Side-chain substitutions in a minibinder against a GST N-terminal domain-containing protein

The target was a GST N-terminal domain-containing protein from unclassified Betaproteobacteria, possibly just one domain of it: MIDFYYLSGSPFTWRVWLALEHKALKYKRIELSLEKGDLKSDSYLALNPRGKVPVLVDGDFSIYESGVILEYLEEKYPDFGAHLFPKDIQSRTLSRRLINEIDCYLWPTGMRLLMATFFTPKEKWDEAKISNALAGVLAEFKRFDDYFSHNIGNDALTSVEFSMFPIVALMFRIEERKKDLGFSQAVNPELTRWFTALSGLSVFQSTRPQHWS

The starting design was a 64-residue minibinder: SRREAAKEVIEALIEMLDEGEDDFEEIFDVLSAVALSDMIEILEESDDEESQDLIEMLKGMKHL

A model of the two together, with the target as the first chain:
């Protein structure tokens, strides 16, 4: 039995949730609470001493780091559902590189924008700081232009889509809160097409954070 | 005590923000050390701007 420890709204949680559904695996969702301090409870720290989400427990085996969890699911359950990675070694390696770029370069730009907007009171929003943070986000997304123009997103879903989609979704969620942000006007239209196509698929709908509108 | 632990985290968060810390991972590590509800309860006892700003940040983290 797979136990999936998560925090709704976390893009790394969403990534693993998408993978579990894509593999058609049976699992139990265990939602943690920031309200109650669950991330630093003794029981949770025994599973992940870094106190972060997500964690996957498969019988007696526990594992954290969402990218590693995706690799575990693919290798442990190769005959379940659909593949998380391409079979060809070179294609699989390029997928891993893209995921690494998302985690190491793209996500930090999204965090800076979050800090300037979502995590700052609206009356304290600094338009110059926000504009600068958005420029960083846009510059990183531009490095993925070839990805968005060559991936329709509805025929060959992999860990790359599951890693990218939550971050893109979060950018649009920031724009819902700050409607004049300008993200949707400035991004490559291929990214918007890609996001719209994936948003229509059941796996992305059924795993969408419940507290999002 | 839970209240004393929450007060220490609040003080640490205020110091980080006053010093200009804007690294999400560093801030999240500190705020997740205690229950958010304990911090919000304490911060709601005051109506000063700093306390209200921090409540807004914590609610943003909760509702992301």
């Amino acid at each position: 039995m797979i136990d999936f420890y998560y925090l709704s709204g976390s893009p790394f949680t969403w990534r693993v949730w998408l993978a579990l559904e894509h593999k058609a695996l049976k699992y139990k969702r265990i939602e943690l609470s920031l309200e109650k301090g669950d991330l630093k409870s003794d029981s949770y720290l025994a599973l992940n001493p870094r106190g972060k989400v997500p964690v996957l427990v498969d019988g007696d085996f526990s594992i954290y780091e969402s990218g590693v969890i995706l690799e575990y699911l693919e290798e442990k359950y190769p005959d379940f559902g659909a593949h998380l990675f391409p079979k060809d070694i070179q294609s699989r390696t390029l997928s891993r590189r893209l995921i690494n770029e998302i985690d190491c370069y793209l996500w930090p730009t999204g965090m800076r924008l979050l800090m300037a907007t979502f995590f700052t009171p609206k009356e304290k929003w600094d338009e110059a700081k926000i504009s600068n943070a958005l420029a960083g986000v846009l510059a990183e997304f531009k490095r993925f232009d070839d990805y968005f123009s060559h991936n329709i997103g509805n025929d060959a879903l992999t860990s790359v889509e599951f890693s990218m989609f939550p971050i893109v979704a979060l950018m649009f969620r920031i724009e819902e809160r700050k409607k004049d942000l300008g993200f949707s006007q400035a991004v490559n239209p291929e990214l918007t097409r890609w996001f719209t196509a994936l948003s229509g698929l059941s796996v992305f709908q059924s795993t969408r954070p419940q507290h999002w509108s | 005590s839970r209240r004393e632990a929450a007060k220490e985290v609040i003080e640490a968060l205020i110091e980080m923000l006053d010093e200009g810390e804007d690294d999400f991972e560093e801030i999240f590590d500190v705020l997740s050390a205690v229950a958010l509800s304990d911090m919000i309860e304490i911060l709601e006892e005051s109506d000063d701007e700093e306390s209200q700003d921090l409540i807004e940040m914590l609610k943003g983290m909760k509702h992301l």

The binder's last residue sat in a hydrophobic pocket formed by target Leu114, Phe118, Phe119 and Leu170, while its fourth helix ran past Pro121 and Lys124. Its second helix covered target Met111 and Met115, and its third helix began against the backbone of target Leu34 and Glu35. All structures and binding effects here were computed, not measured in a lab.

The first mutant combined binder Met61 to Leu with Leu64 to Thr, and was predicted to reduce affinity sharply. In the parent, meaning the best design so far, Met61 lay against target Phe119 and Leu64 occupied the pocket. The mutant could not be placed reliably, perhaps because small, polar threonine filled that pocket poorly.

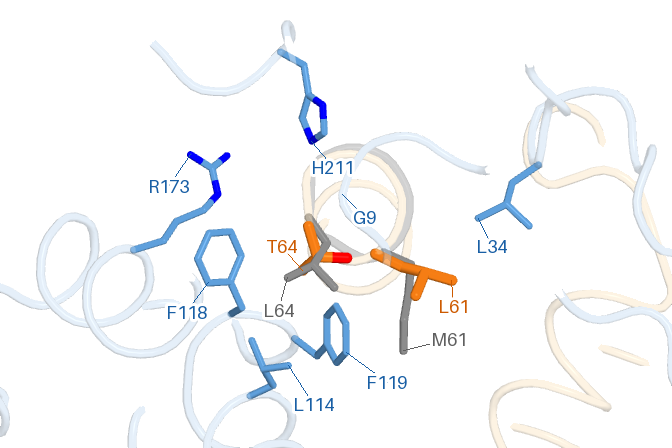
Binder Leu64 to Thr and Met61 to Leu near target Leu114, Phe118 and Phe119, with old side chains gray, new ones orange and target residues blue. Throughout, dashed lines are the polar contacts of just the one model drawn; the description keeps to bonds found in a majority of the models.

Next came Met57 to Ile with Met61 to Glu, and predicted binding was greatly diminished. Both fourth-helix methionines had rested on target Phe119. No dependable binding mode emerged, though a carboxylate beside that aromatic ring was a plausible liability.

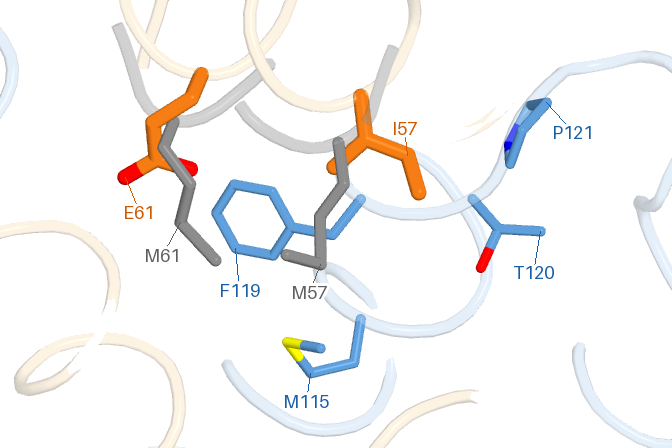
Binder Met57 to Ile and Met61 to Glu near target Met115, Phe119 and Pro121.

Asp29 to Ile with Ser37 to Met weakened modelled binding severely. Binder Asp29 had only grazed target Lys40 and Arg50, while Ser37 hydrogen-bonded to the backbone of target Glu35. The new arrangement was uncertain, but losing either the serine hydroxyl or an acid near basic residues could have hurt.

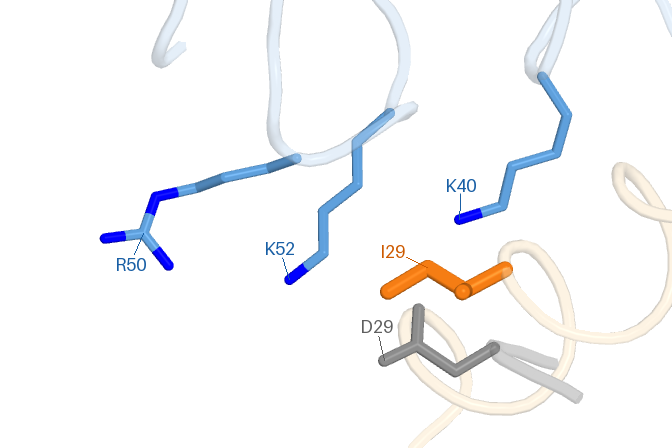
Binder Asp29 to Ile near target Lys40, Arg50 and Lys52.

Phe28 to Gln with His63 to Met was worth a look, because it badly impaired predicted binding. Binder Phe28 had packed against target Leu34 and Leu39, whereas His63 used its backbone to bond to target Arg173 and His211. That made the lost phenyl ring my first suspect, although there was no trustworthy complex to check.

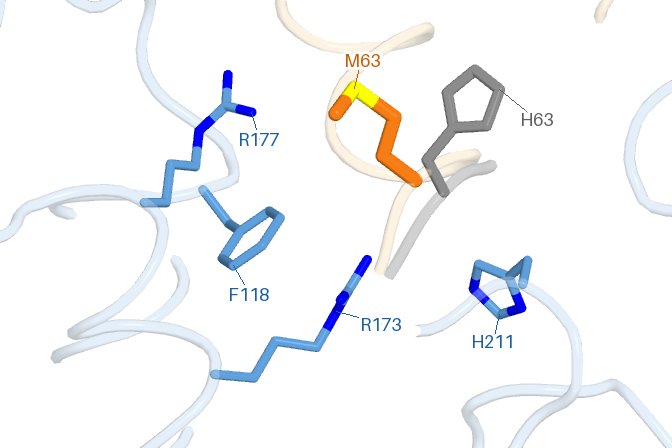
Binder His63 to Met near target Phe118, Arg173 and His211.

With Met61 to Ile and Leu64 to Trp, the binder was expected to bind about as strongly, and the parent stayed. Ile61 kept the contact with target Phe119. Trp64 held the pocket and also reached target Gly9, Ser10, Pro11 and Trp107. There appeared to be room for a large ring, though the wider contact brought the pair no net gain.

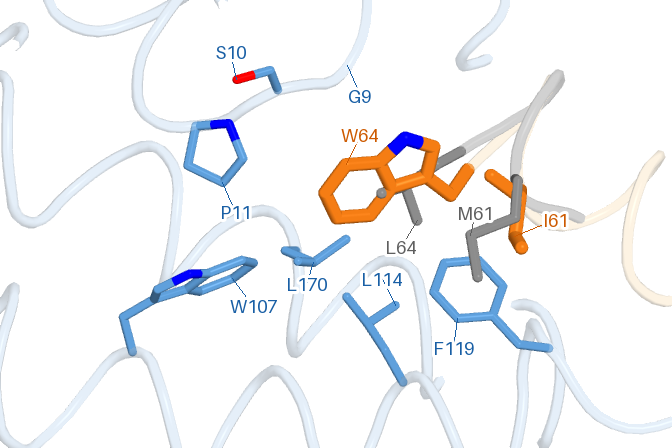
Binder Leu64 to Trp and Met61 to Ile near target Pro11, Trp107, Leu114 and Phe119.

The Glu49 to Asp and Asp53 to Gly substitutions greatly reduced predicted affinity. Both original fourth-helix acids had formed salt bridges with target Lys124. The shorter Asp49 made no lasting contact, and Gly53 merely brushed target Pro121. Lost charge pairing probably mattered, and glycine may also have loosened the helix.

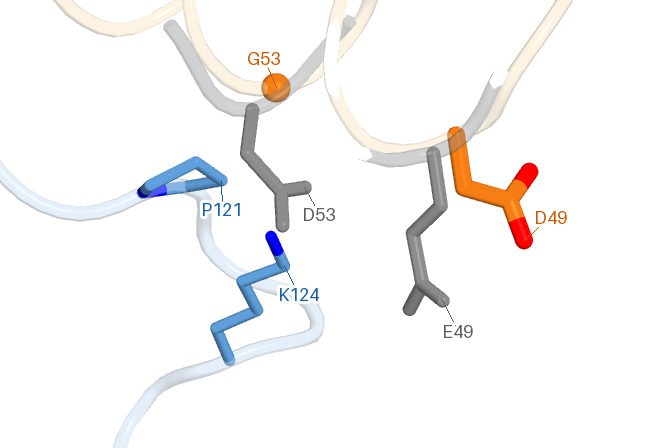
Binder Asp53 to Gly and Glu49 to Asp near target Pro121 and Lys124.

When Phe24 to Leu was examined with Ala35 to Ser, computed binding fell steeply. Binder Phe24 had spanned target Met111, Met115 and Phe119, and Ala35, in a loop, touched target Lys36. The mutant's position was unresolved, but leucine may have covered that broad nonpolar patch less well than a ring.

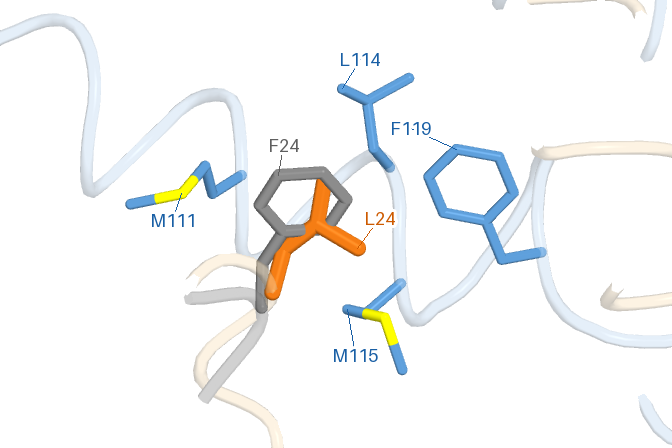
Binder Phe24 to Leu near target Met111, Met115 and Phe119.

Ser32 to Thr with Leu64 to Phe improved predicted binding, and this mutant became the parent. Thr32, in the second helix, kept the hydrogen bond to target Lys40 and added packing against Leu39, though binder Phe28 lost touch with target Leu34. Phe64 retained the pocket contacts, and its backbone now bonded to target His211 as well as Arg173 and Trp212. A snugger pocket fit, threonine's extra methyl, or both could have helped.

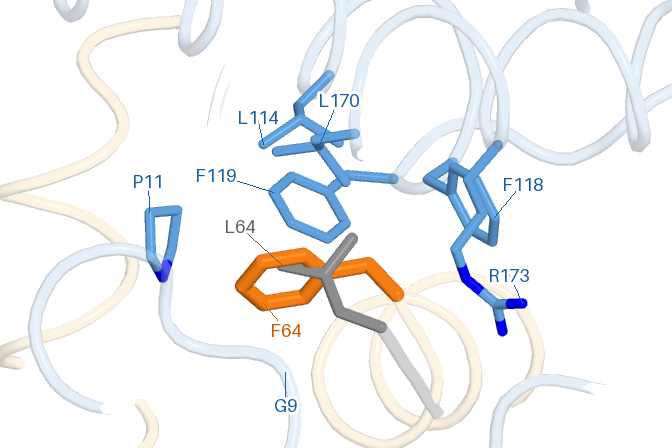
Binder Leu64 to Phe near target Leu114, Phe118, Phe119 and Leu170.

Ala35 to Pro with His63 to Asp deserved a look, because it improved modelled binding, and both were carried into the new parent. Pro35 touched target Gly37 as well as Lys36, and may have stiffened the loop leading into the third helix. Asp63 kept the backbone bonds to target Arg173 and His211. Its charge might have suited the nearby arginine, although no salt bridge appeared.

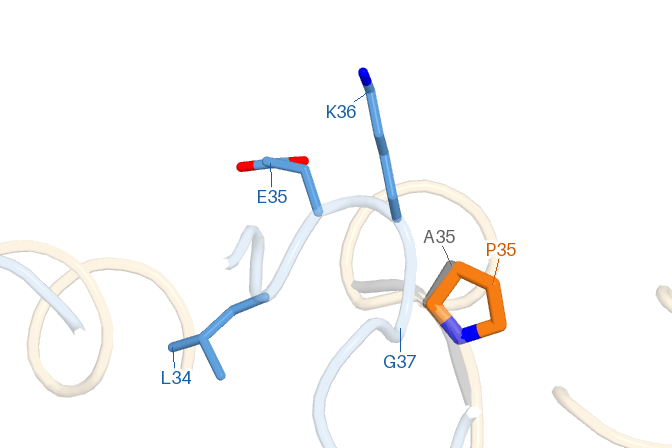
Binder Ala35 to Pro near target Glu35, Lys36 and Gly37.

Edited by Pro35 to Asp and Asp63 back to His, the binder was expected to bind far less strongly. Asp35 bonded to the backbone of target Gly37 but lay against the like-charged Glu35. Despite gains elsewhere, including a salt bridge from binder Asp29 to target Lys52, hydrogen bonds to target Lys40 disappeared, as did the backbone pairing of binder Ser37 with Glu35. Since earlier parents had tolerated His63, Asp35 seemed the likelier main cause.

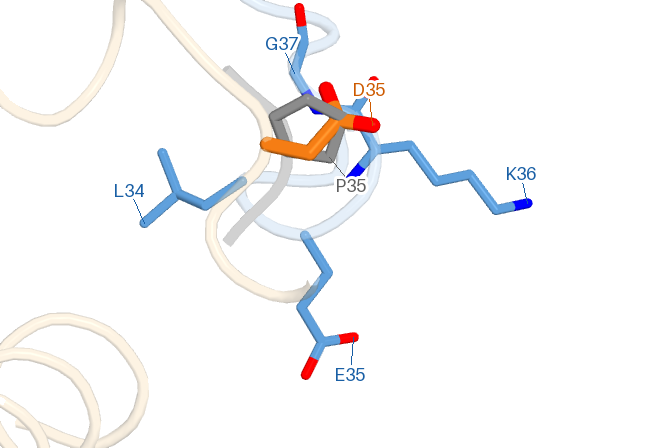
Binder Pro35 to Asp near target Glu35, Lys36 and Gly37.

The Asp53 to Tyr and Gly60 to Ala substitutions were roughly neutral for predicted affinity and were not kept. Tyr53 stayed on target Pro121 and traded the Lys124 salt bridge for packing. Ala60 settled onto target Phe118 and Phe119, which glycine had hardly reached, and binder Asp22 gained a salt bridge to target Lys129. The gains and losses may have cancelled.

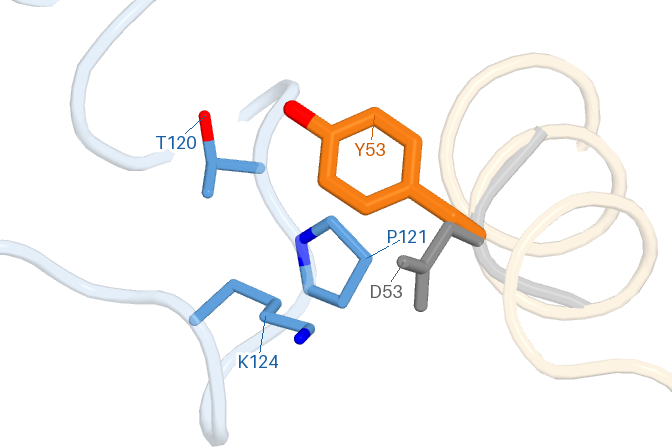
Binder Asp53 to Tyr near target Thr120, Pro121 and Lys124.

Ile40 to Leu was examined with Met57 to Phe, and computed binding was essentially unaffected, so the parent stood. Neither side chain at position 40, in the third helix, steadily engaged the target. Phe57 leaned on target Phe119 as methionine had, suggesting that either hydrophobic group could serve.

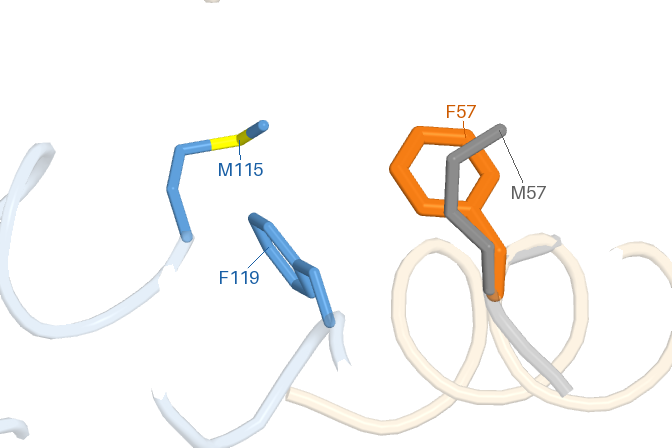
Binder Met57 to Phe near target Met115 and Phe119.

Phe28 to Tyr with Thr32 to Phe weakened predicted binding. Tyr28 left target Leu39 to lie against Lys52 and bond to the Gly51 backbone. Phe32 covered target Leu34, Leu39 and Lys40 but lacked threonine's hydrogen bond. Backbone bonds from binder Asp29 to target Lys40 and from binder Leu36 to target Glu35 also went, so the added bulk may have shifted the binder.

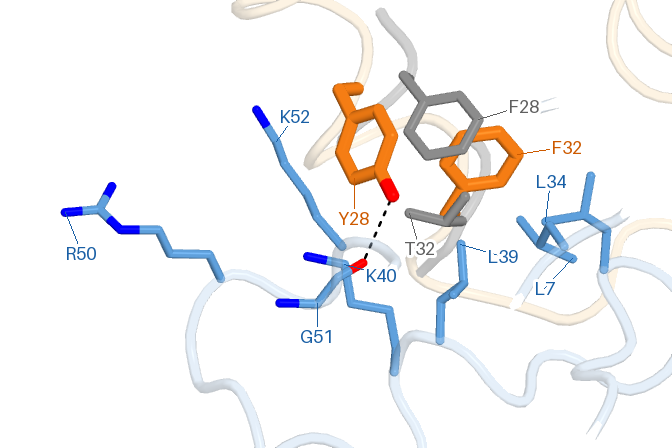
Binder Phe28 to Tyr and Thr32 to Phe near target Leu34, Leu39, Lys40, Gly51 and Lys52.

Asp22 to Asn with Leu36 to Arg merited a look, because it impaired modelled binding. Binder loop residue 22 lost only a glancing contact with target Met115. Arg36 kept its backbone bonds and gained a salt bridge to target Glu35, but stopped packing against Leu34. Binder Met61 picked up that leucine, while Met57 came off target Phe119. The new charge pair apparently did not repay the disturbed packing.

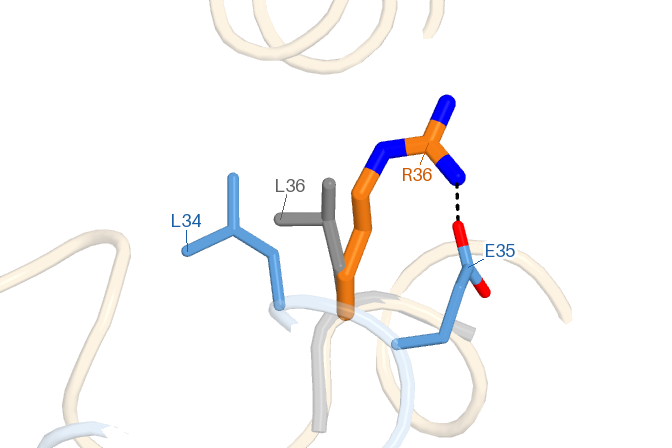
Binder Leu36 to Arg near target Leu34 and Glu35.

With Glu25 to Arg and Val34 to Ala, the binder was predicted to bind about as strongly, and neither was kept. Arg25 lost the salt bridge to target Lys52 but still lay against Met111, while binder residue 34 remained marginal to the interface. That salt bridge therefore looked dispensable.

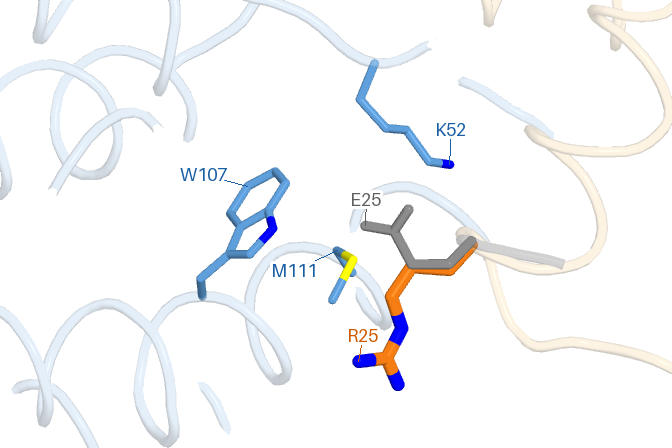
Binder Glu25 to Arg near target Lys52, Trp107 and Met111.

The best design by prediction carried Ser32 to Thr, Ala35 to Pro, His63 to Asp and Leu64 to Phe: SRREAAKEVIEALIEMLDEGEDDFEEIFDVLTAVPLSDMIEILEESDDEESQDLIEMLKGMKDF

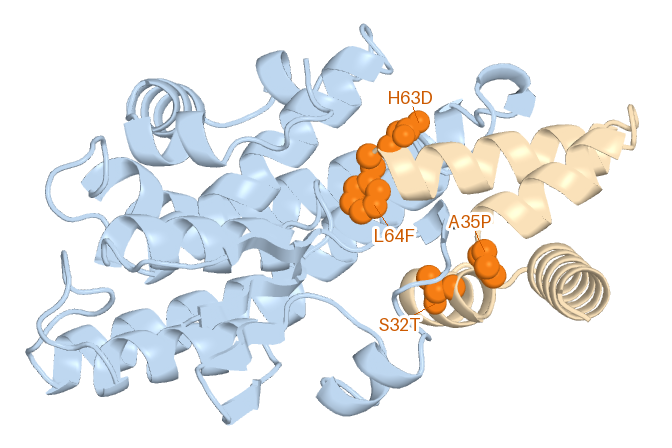
The final complex, with the target pale blue, the binder pale orange and side chains changed from the start as orange spheres.

Because substitutions came in pairs, preferences at single positions remained inferences. The predictions favored a large hydrophobic residue at binder position 64, with Phe in the best design, and the backbone of residues 63 and 64 bonded into the target's Arg173, His211 and Trp212 cluster. They also favored nonpolar side chains at 57 and 61 against target Phe119, Phe24 over the target's methionines, and Phe28 on target Leu39.

Elsewhere on the binder they favored a small hydroxyl side chain at 32 for target Lys40, the run of Pro35, Leu36 and Ser37 along target Leu34 to Gly37, Asp at 63, and an acid able to reach target Lys124. Positions 25, 34, 40 and 60 looked tolerant of the changes tried. The predictions argued against polar replacements at 28, 61 or 64, Leu at 24, bulk at 32 or 37, charge at 35 or 36, and giving up the Lys124 pairing altogether.